The starting design is an antibody Fv modelled against a largely helical face of a DUF721 domain-containing protein. Every structure and binding effect described here is a prediction, and none of these antibodies has been made or assayed.

The target sequence is: MALDFIINFDNQQSEIFTMSEDLHGKIFSTSTCWKSLKQLKRIRDYYTVNVVFNASNLAILITDLTQIMSQIENFTPELQRIIITLKQKNIKQLRVTGD

The starting Fv is: VH: QVQLVQSGAEVKKPGSSVKVSCKASGYTFNNHRMSWVRQAPGQGLEWIGGIIPLVDFTNYNAKFQGRVTITVDKSTTTAYMELSSLRSEDTAVYFCARNNPRGSSHAMDVWGQGTTVTVSS VL: DIQMTQSPSSLSASVGDRVTITCKASQSIDDDLAWYQQKPGKAPKFLIYAASNRASGVPDRFSGSGSGTDFTLTISSLQPEDFATYFCQQGDELPKTFGQGTKLEIK

Structure prediction before any mutation:
């Protein structure tokens, strides 16, 4: 099971990718500061998440993900790929959804 | 000890550019957003923009879009803010500031000493 | 952009007074509010984050409260070193925005 990240661009194209269950579990563990990261914590509830980020709060989500990266070893390549995908230009919105 | 040390005061003519540096020490530079904030004489604080060095992710206040460029040199842990097409209303103290790592990632817990930029004919 | 409005713009008080400064956001920012103290010629000093958490080294007489749109900074017993300008700042979304400031003067 994985979280689906659905990017809608200004030109009406879209891109879909996933965050693995293992990475999600590491992010939302007791070893990280996730509880204080307001945009990141919106995607904590794996099975009920259905949230939308506009360009302004997507920028905050990217900040949150970068901050958490120093606290989760062995997932840097996956998390870096997610951040690179999310920082693309002309993103109108991001939807994050579970099953 | 976390420290941000900025370059010295600048006096500039209208239409020119200024580039302010901010040397960071005492923390993992790449992982934290560095912001630039200015304060005109007798005025409040205004966020100019910021950068996350690790992923080279920049955001600018729309007010400054097209005139500001924020960059980093990771090897020297130094951030830069360049403001072009200077006007007299750009006269201000310019601060660099780091995101707070312990809570809201959007508060700024460590500030540089400020760099006074004076734009006059 | 989220507008932050502080009240009052200036305030005179005596040493030992309880002082309250308010900050109102134009939309809900949950608890994503910081307070800063700034003395003349100095950089802002980080006081409060996440509406109510004191930064390291900040005296207990400083406290913050609120969530949503309405926030308060309280100094429970004003000291001579507390006269300064105080700013609130929202971090809910970019651009980061500040209140216009509250100048606290000692009578």
């Amino acid at each position: 099971m994985a979280l689906d990240f659905i990017i809608n661009f200004d030109n009406q194209q879209s891109e879909i990718f996933t965050m693995s269950e293992d990475l999600h579990g590491k992010i939302f563990s007791t070893s990280t500061c996730w509880k204080s990261l307001k945009q990141l914590k919106r995607i904590r509830d794996y099975y009920t998440v259905n949230v939308v980020f506009n360009a302004s709060n997507l920028a905050i989500l990217i900040t949150d993900l970068t901050q958490i990266m120093s606290q989760i070893e062995n997932f840097t390549p996956e998390l870096q790929r997610i951040i690179i995908t999310l920082k693309q230009k002309n993103i109108k919105q991001l939807r994050v959804t579970g099953d | 000890q976390v420290q941000l040390v900025q370059s010295g005061a600048e006096v500039k003519k209208p239409g020119s550019s200024v580039k302010v540096s901010c040397k960071a020490s005492g923390y993992t530079f790449n992982n934290h957003r560095m912001s630039w904030v200015r304060q005109a004489p007798g005025q409040g604080l205004e966020w100019i923009g910021g950068i996350i060095p690790l992923v080279d992710f920049t955001n600018y206040n729309a007010k400054f879009q097209g005139r500001v460029t924020i960059t980093v040199d990771k090897s020297t842990t130094t951030a830069y803010m360049e403001l072009s097409s200077l006007r007299s209303e750009d006269t201000a103290v310019y601060f660099c500031a780091r995101n707070n790592p312990r809570g809201s990632s959007h508060a700024m817990d460590v500030w540089g000493q400020g760099t006074t930029v004076t734009v006059s004919s | 952009d989220i507008q932050m409005t502080q009240s009052p713009s200036s305030l005179s008080a005596s040493v030992g007074d309880r002082v309250t400064i308010t900050c109102k956001a134009s939309q809900s920012i949950d608890d994503d509010l910081a307070w800063y103290q700034q003395k003349p010629g100095k950089a802002p000093k980080f006081l409060i984050y996440a509406a109510s958490n004191r930064a390291s080294g900040v005296p207990d007489r400083f406290s913050g409260s609120g969530s949503g749109t309405d926030f308060t900074l309280t100094i429970s017993s004003l000291q001579p070193e507390d006269f300064a300008t105080y700013f609130c700042q929202q971090g809910d979304e970019l651009p980061k925005t500040f209140g216009q400031g509250t100048k606290l003067e000692i009578k």

Numbering runs sequentially along each chain. Antibody residues are marked heavy or light, and all others belong to the target.

In CDR-H2, heavy Ile52, heavy Leu54, heavy Val55 and heavy Phe57 cover a patch formed by target Ala59, Ile62, Thr63, Thr66, Met69, Ile83 and Lys87. Heavy Arg33 in CDR-H1 hydrogen-bonds to Thr63, while CDR-H3 bonds to Ser36, Asp64 and Gln67. In CDR-L3, light Asp92 forms a salt bridge with Lys38, and light Leu94 rests on Ala59 and Ile60. Each mutant is built on and compared with the template, meaning the best design so far.

What do heavy N59V and heavy G103V do to the starting design? They reduce predicted binding. Heavy Asn59 only grazes target Ala59, and the backbone of heavy Gly103 bonds to Ser36. The mutant cannot be placed reliably on the target, so neither valine can be singled out.

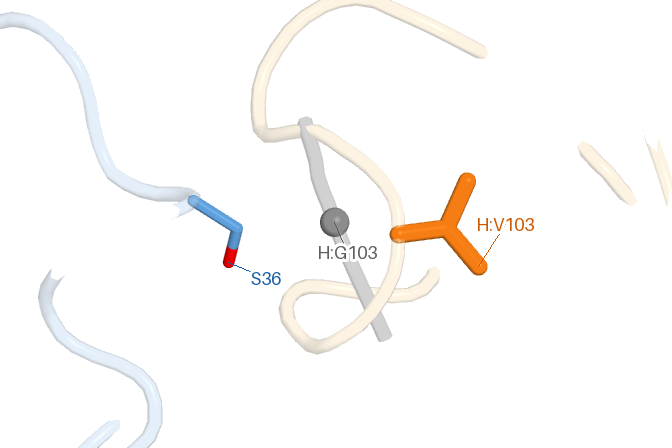
Heavy G103V is shown near Ser36, with the old side chain gray, the new one orange and target residues blue. In every panel, a dashed line is a polar contact in that particular model; the text counts only contacts that most of the models share.

How does a mutant with heavy D56N and light L94F fare? It is a poorer predicted binder. Heavy Asp56 sits at the edge of Lys87, and light Leu94 fits against Ala59 and Ile60. A phenyl ring may be too bulky there, but the mutant's pose is too uncertain to tell.

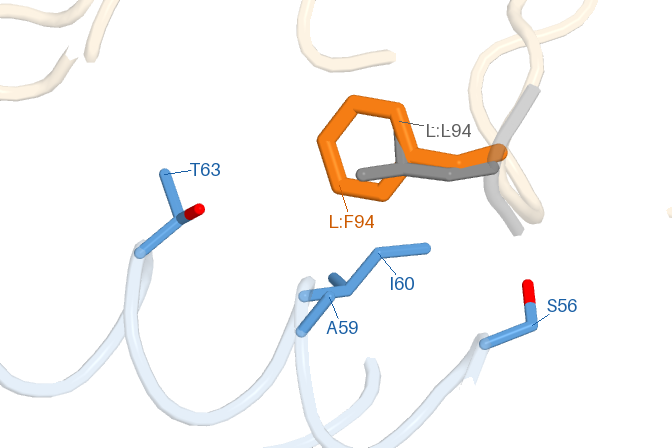
Light L94F is shown with target Ser56, Ala59, Ile60 and Thr63.

What follows from heavy R33T with heavy G103T? The result is a predicted gain, and this mutant becomes the template. Both original hydrogen bonds, to Thr63 and Ser36 respectively, give way to glancing contacts. However, heavy Pro101 now lies against Gln67 and bonds to Ser36 through its backbone, and heavy Val55 reaches Thr66. Removing the long arginine may let neighboring loops settle, though either mutation could be responsible.

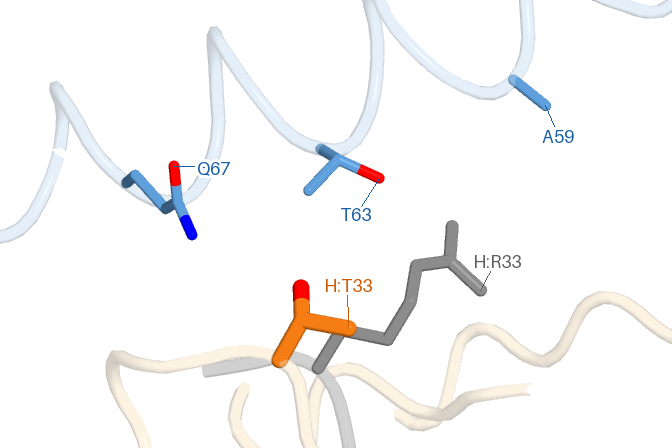
Heavy R33T is shown with target Ala59, Thr63 and Gln67.

How do heavy T33N and light L94I affect this template? They give a predicted loss. Heavy Asn33 brushes Thr63 but no longer Gln67. Light Ile94 keeps the leucine's backbone bond to Ser56 and adds packing on Ser56 and Ala59. The cost may lie elsewhere, since heavy Pro101 loses its Ser36 bond and light Asp32 stops pressing on Lys38.

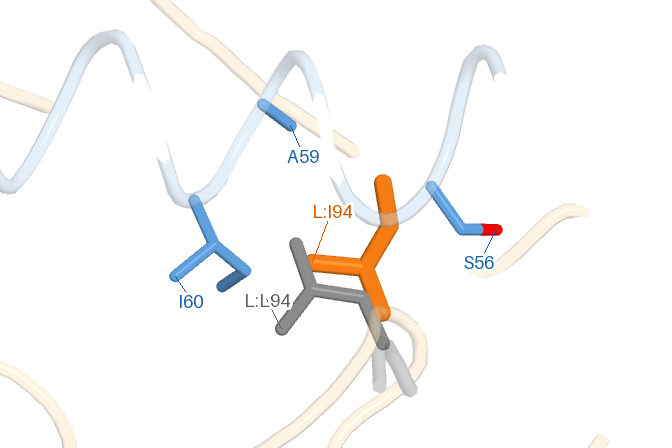
Light L94I is shown with target Ser56, Ala59 and Ile60.

What happens in CDR-H3 with heavy R102H and heavy T103R? Predicted binding is essentially unchanged, so the template stays. Heavy Arg102 leans on Cys33, whereas the histidine makes a backbone bond to Ser36. Heavy Pro101 loses its own bond to that serine, suggesting an even trade. Heavy Arg103, like the threonine, only skims Ser36.

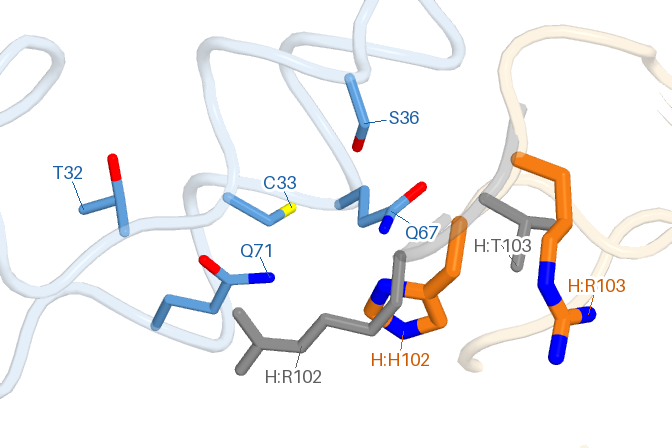
Heavy R102H and heavy T103R are shown with target Cys33, Ser36, Gln67 and Gln71.

What is the effect of heavy N59D with light I29P? Predicted binding is sharply reduced. In the template, heavy Asn59 hardly meets target Ala59, while the backbone of light Ile29 bonds to Lys38. Proline could distort CDR-L1, or the new charge could be unwelcome, but there is no dependable mutant pose to decide between them.

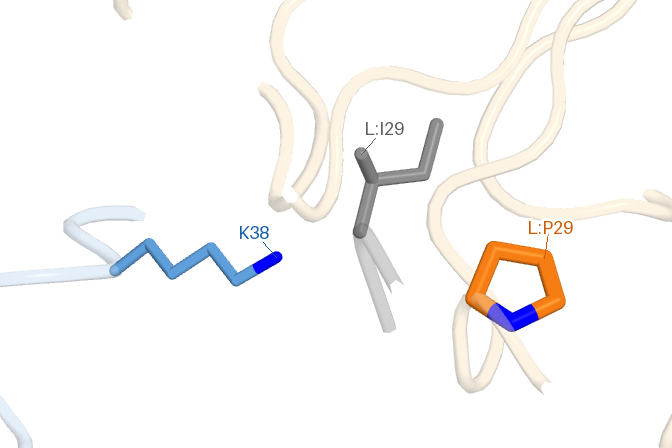
Light I29P is shown beside target Lys38.

What do heavy V55I and heavy D56L do in CDR-H2? They are predicted to boost binding, and both are carried forward. Heavy Ile55 keeps the valine's contacts with Thr66 and Ile83 and its backbone bond to Lys87, and now also packs against that lysine. Its extra carbon plausibly fills the patch better. Heavy Leu56 gives up the aspartate's faint Lys87 contact, so any contribution from it is probably indirect. Elsewhere, heavy Thr33 gains a backbone bond to Gln67 and heavy Ser105 gains one to Ser36, while light Ile29 loses its bond to Lys38.

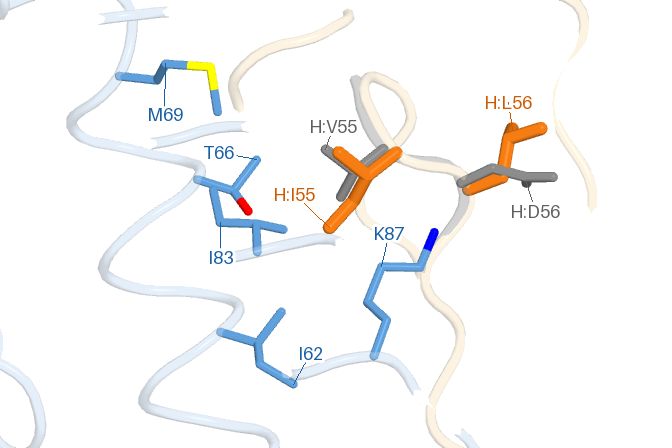
Heavy V55I and heavy D56L are shown with target Thr66, Ile83 and Lys87.

How does heavy I55T with heavy N59E compare? It is a much poorer predicted binder. No trustworthy pose emerges to replace the isoleucine's packing on Thr66, Ile83 and Lys87. Threonine offers less nonpolar surface, and glutamate puts a charge near target Ala59. Every replacement of heavy Asn59 so far accompanies an uncertain pose, so it may matter more than its slight contact suggests.

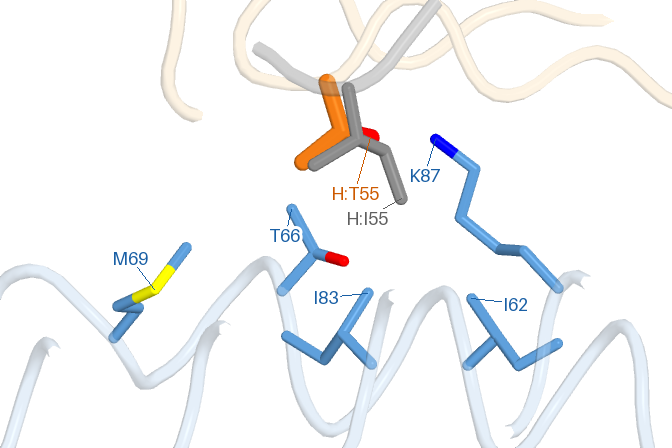
Heavy I55T is shown with target Thr66, Ile83 and Lys87.

What comes of shortening two side chains with heavy T33A and heavy I52V? Predicted binding is improved, making this the new template. Heavy Ala33 gives up the threonine's hydrogen bonds to Gln67 and has no lasting contact, while heavy Val52 covers Thr63 and Thr66 as the isoleucine does. Heavy His106 gains a bond to Asp64, although heavy Asn99 and heavy Ser105 lose theirs to Gln67 and Ser36. Smaller residues may ease the fit, but the contacts alone do not explain the gain.

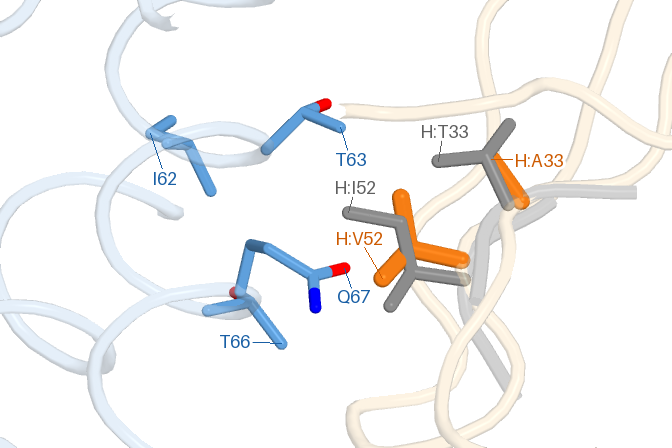
Heavy I52V and heavy T33A are shown with target Ile62, Thr63, Thr66 and Gln67.

What if heavy P101K and light D92R are introduced? The mutant is far less likely to bind, by the model, and its placement is unresolved. In the template, heavy Pro101 engages Ser36 and Gln67, and light Asp92 pairs with Lys38. Arginine would be expected to repel that lysine, and losing the proline may loosen CDR-H3.

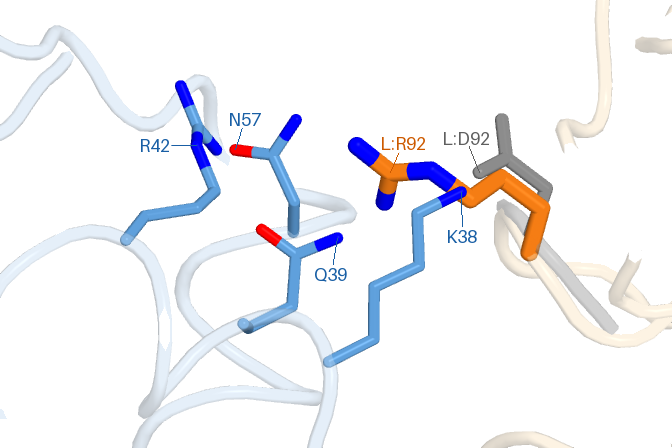
Light D92R is overlaid on the template's pose, with target Lys38, Gln39, Arg42 and Asn57.

Where do heavy P101L and heavy S104F lead? They lead to a predicted loss. Heavy Leu101 still meets Gln67 but lacks the proline's backbone bond to Ser36. Heavy Ser104 lies loosely by Ser36, Leu37 and Lys38, whereas the phenylalanine engages Thr63 in a shifted pose. Heavy His106 loses its Asp64 bond, and the new contacts apparently fail to compensate.

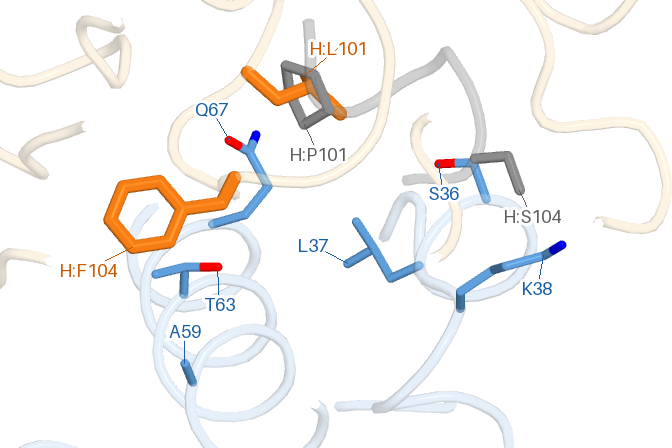
Heavy P101L and heavy S104F are shown with target Ser36, Lys38, Thr63 and Gln67.

How does the template respond to heavy A33D and heavy L56D? The pair is predicted to diminish binding. Unlike alanine, heavy Asp33 presses against Thr63, while heavy position 56 has no stable contact in either form. Partly burying a carboxylate without a positive partner may cost more than the added contact returns.

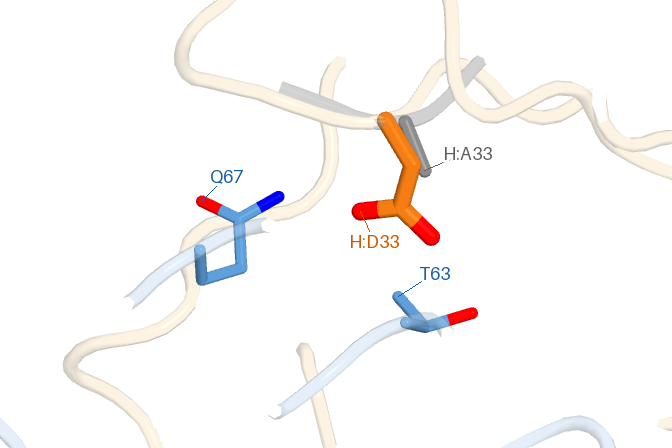
Heavy A33D is shown with target Thr63 and Gln67.

What results from heavy I55H with light D92E? There is a large predicted loss. Heavy His55 keeps the isoleucine's contacts and adds packing on Met69, Gln80 and Lys87. Light Glu92 retains its charge but loses the Lys38 salt bridge, merely brushing Gln39 and Ile60. The longer acid may be misaligned, or the polar ring may suit the nonpolar patch poorly despite touching more of it.

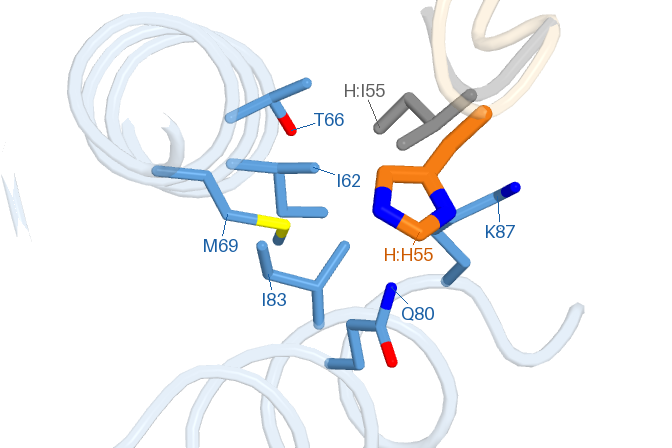
Heavy I55H is shown with target Thr66, Met69, Gln80, Ile83 and Lys87.

What about heavy I55D together with heavy F57R? Predicted binding is greatly reduced. The original side chains cover Ala59, Ile62, Thr66, Ile83 and Lys87, and the mutant finds no convincing position. Charged groups are costly to strip of water, which probably makes them ill suited to this largely hydrophobic surface.

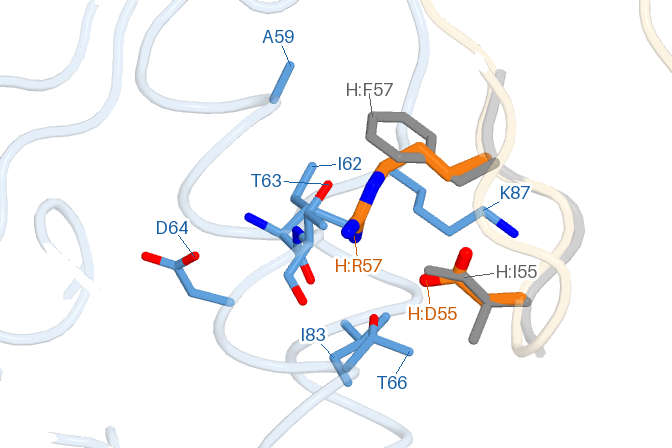
Heavy I55D and heavy F57R are overlaid on the template's pose, with target Ala59, Ile62, Thr66, Ile83 and Lys87.

How does a mutant carrying heavy F57W and light E93N perform? It is a far poorer predicted binder. Heavy Trp57 meets Ala59, Ile62 and Lys87 just as phenylalanine does, and light Asn93 turns a marginal Ser56 contact into a hydrogen bond. Yet heavy Ile55 loses both its Ile83 packing and its backbone bond to Lys87, suggesting that the larger ring displaces its neighbor.

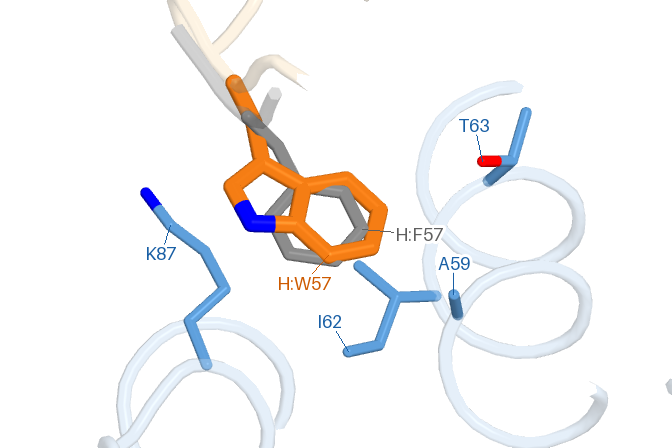
Heavy F57W is shown with target Ala59, Ile62, Thr63 and Lys87.

What do heavy R102L and light G91R bring? They are predicted to diminish binding markedly. Both positions make only slight contact before and after, the heavy one near Cys33 and Gln71 and the light one near Ile60. The effect may be indirect, as heavy Pro101 loses its Ser36 bond, heavy His106 its Asp64 bond, and light Asp30 its packing against Lys38.

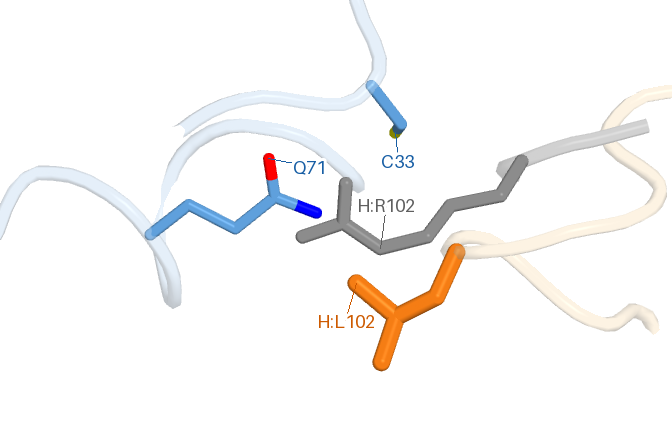
Heavy R102L is shown near target Cys33 and Gln71, with the template overlaid on the mutant's pose.

The best design in the series carries heavy R33A, I52V, V55I, D56L and G103T, with the light chain unchanged. It is a far better predicted binder than the start, and its interface is modelled with confidence.

Its sequence is: VH: QVQLVQSGAEVKKPGSSVKVSCKASGYTFNNHAMSWVRQAPGQGLEWIGGIVPLILFTNYNAKFQGRVTITVDKSTTTAYMELSSLRSEDTAVYFCARNNPRTSSHAMDVWGQGTTVTVSS VL: DIQMTQSPSSLSASVGDRVTITCKASQSIDDDLAWYQQKPGKAPKFLIYAASNRASGVPDRFSGSGSGTDFTLTISSLQPEDFATYFCQQGDELPKTFGQGTKLEIK

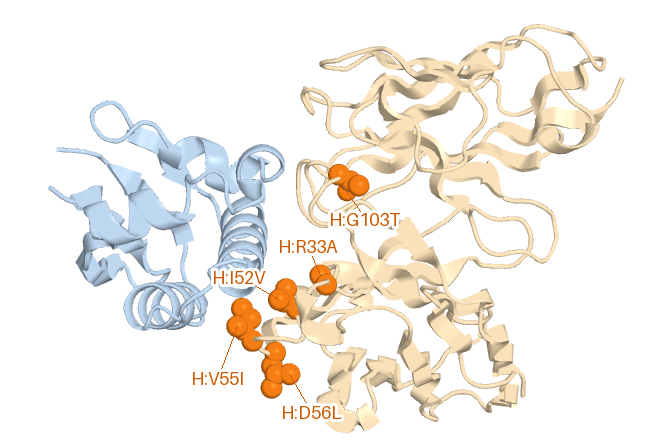
The whole final complex is shown with the target pale blue, the binder pale orange and side chains that differ from the start as orange spheres.

Against this target, the predictions favor a hydrophobic CDR-H2, with heavy Val52, heavy Leu54, heavy Ile55 and heavy Phe57 covering the helix from Ala59 to Met69 and reaching Ile83 and Lys87. In CDR-H3, they favor heavy Pro101 against Ser36 and Gln67, and heavy His106 against Thr63 and Asp64. Short acidic side chains at light positions 30, 32 and 92 surround Lys38, while light Leu94 bonds to Ser56 through its backbone and rests on Ile60. Heavy position 33 appears to do best small and uncharged.

Because the mutations come in pairs, each single-residue preference is an inference. With that caution, the predictions argue against polar or charged residues at heavy 55, arginine or tryptophan at heavy 57, and replacing heavy Asn59, heavy Pro101, light Asp92 or light Leu94. They also disfavor adding local contacts at the expense of the hydrogen bonds and packing of neighboring residues.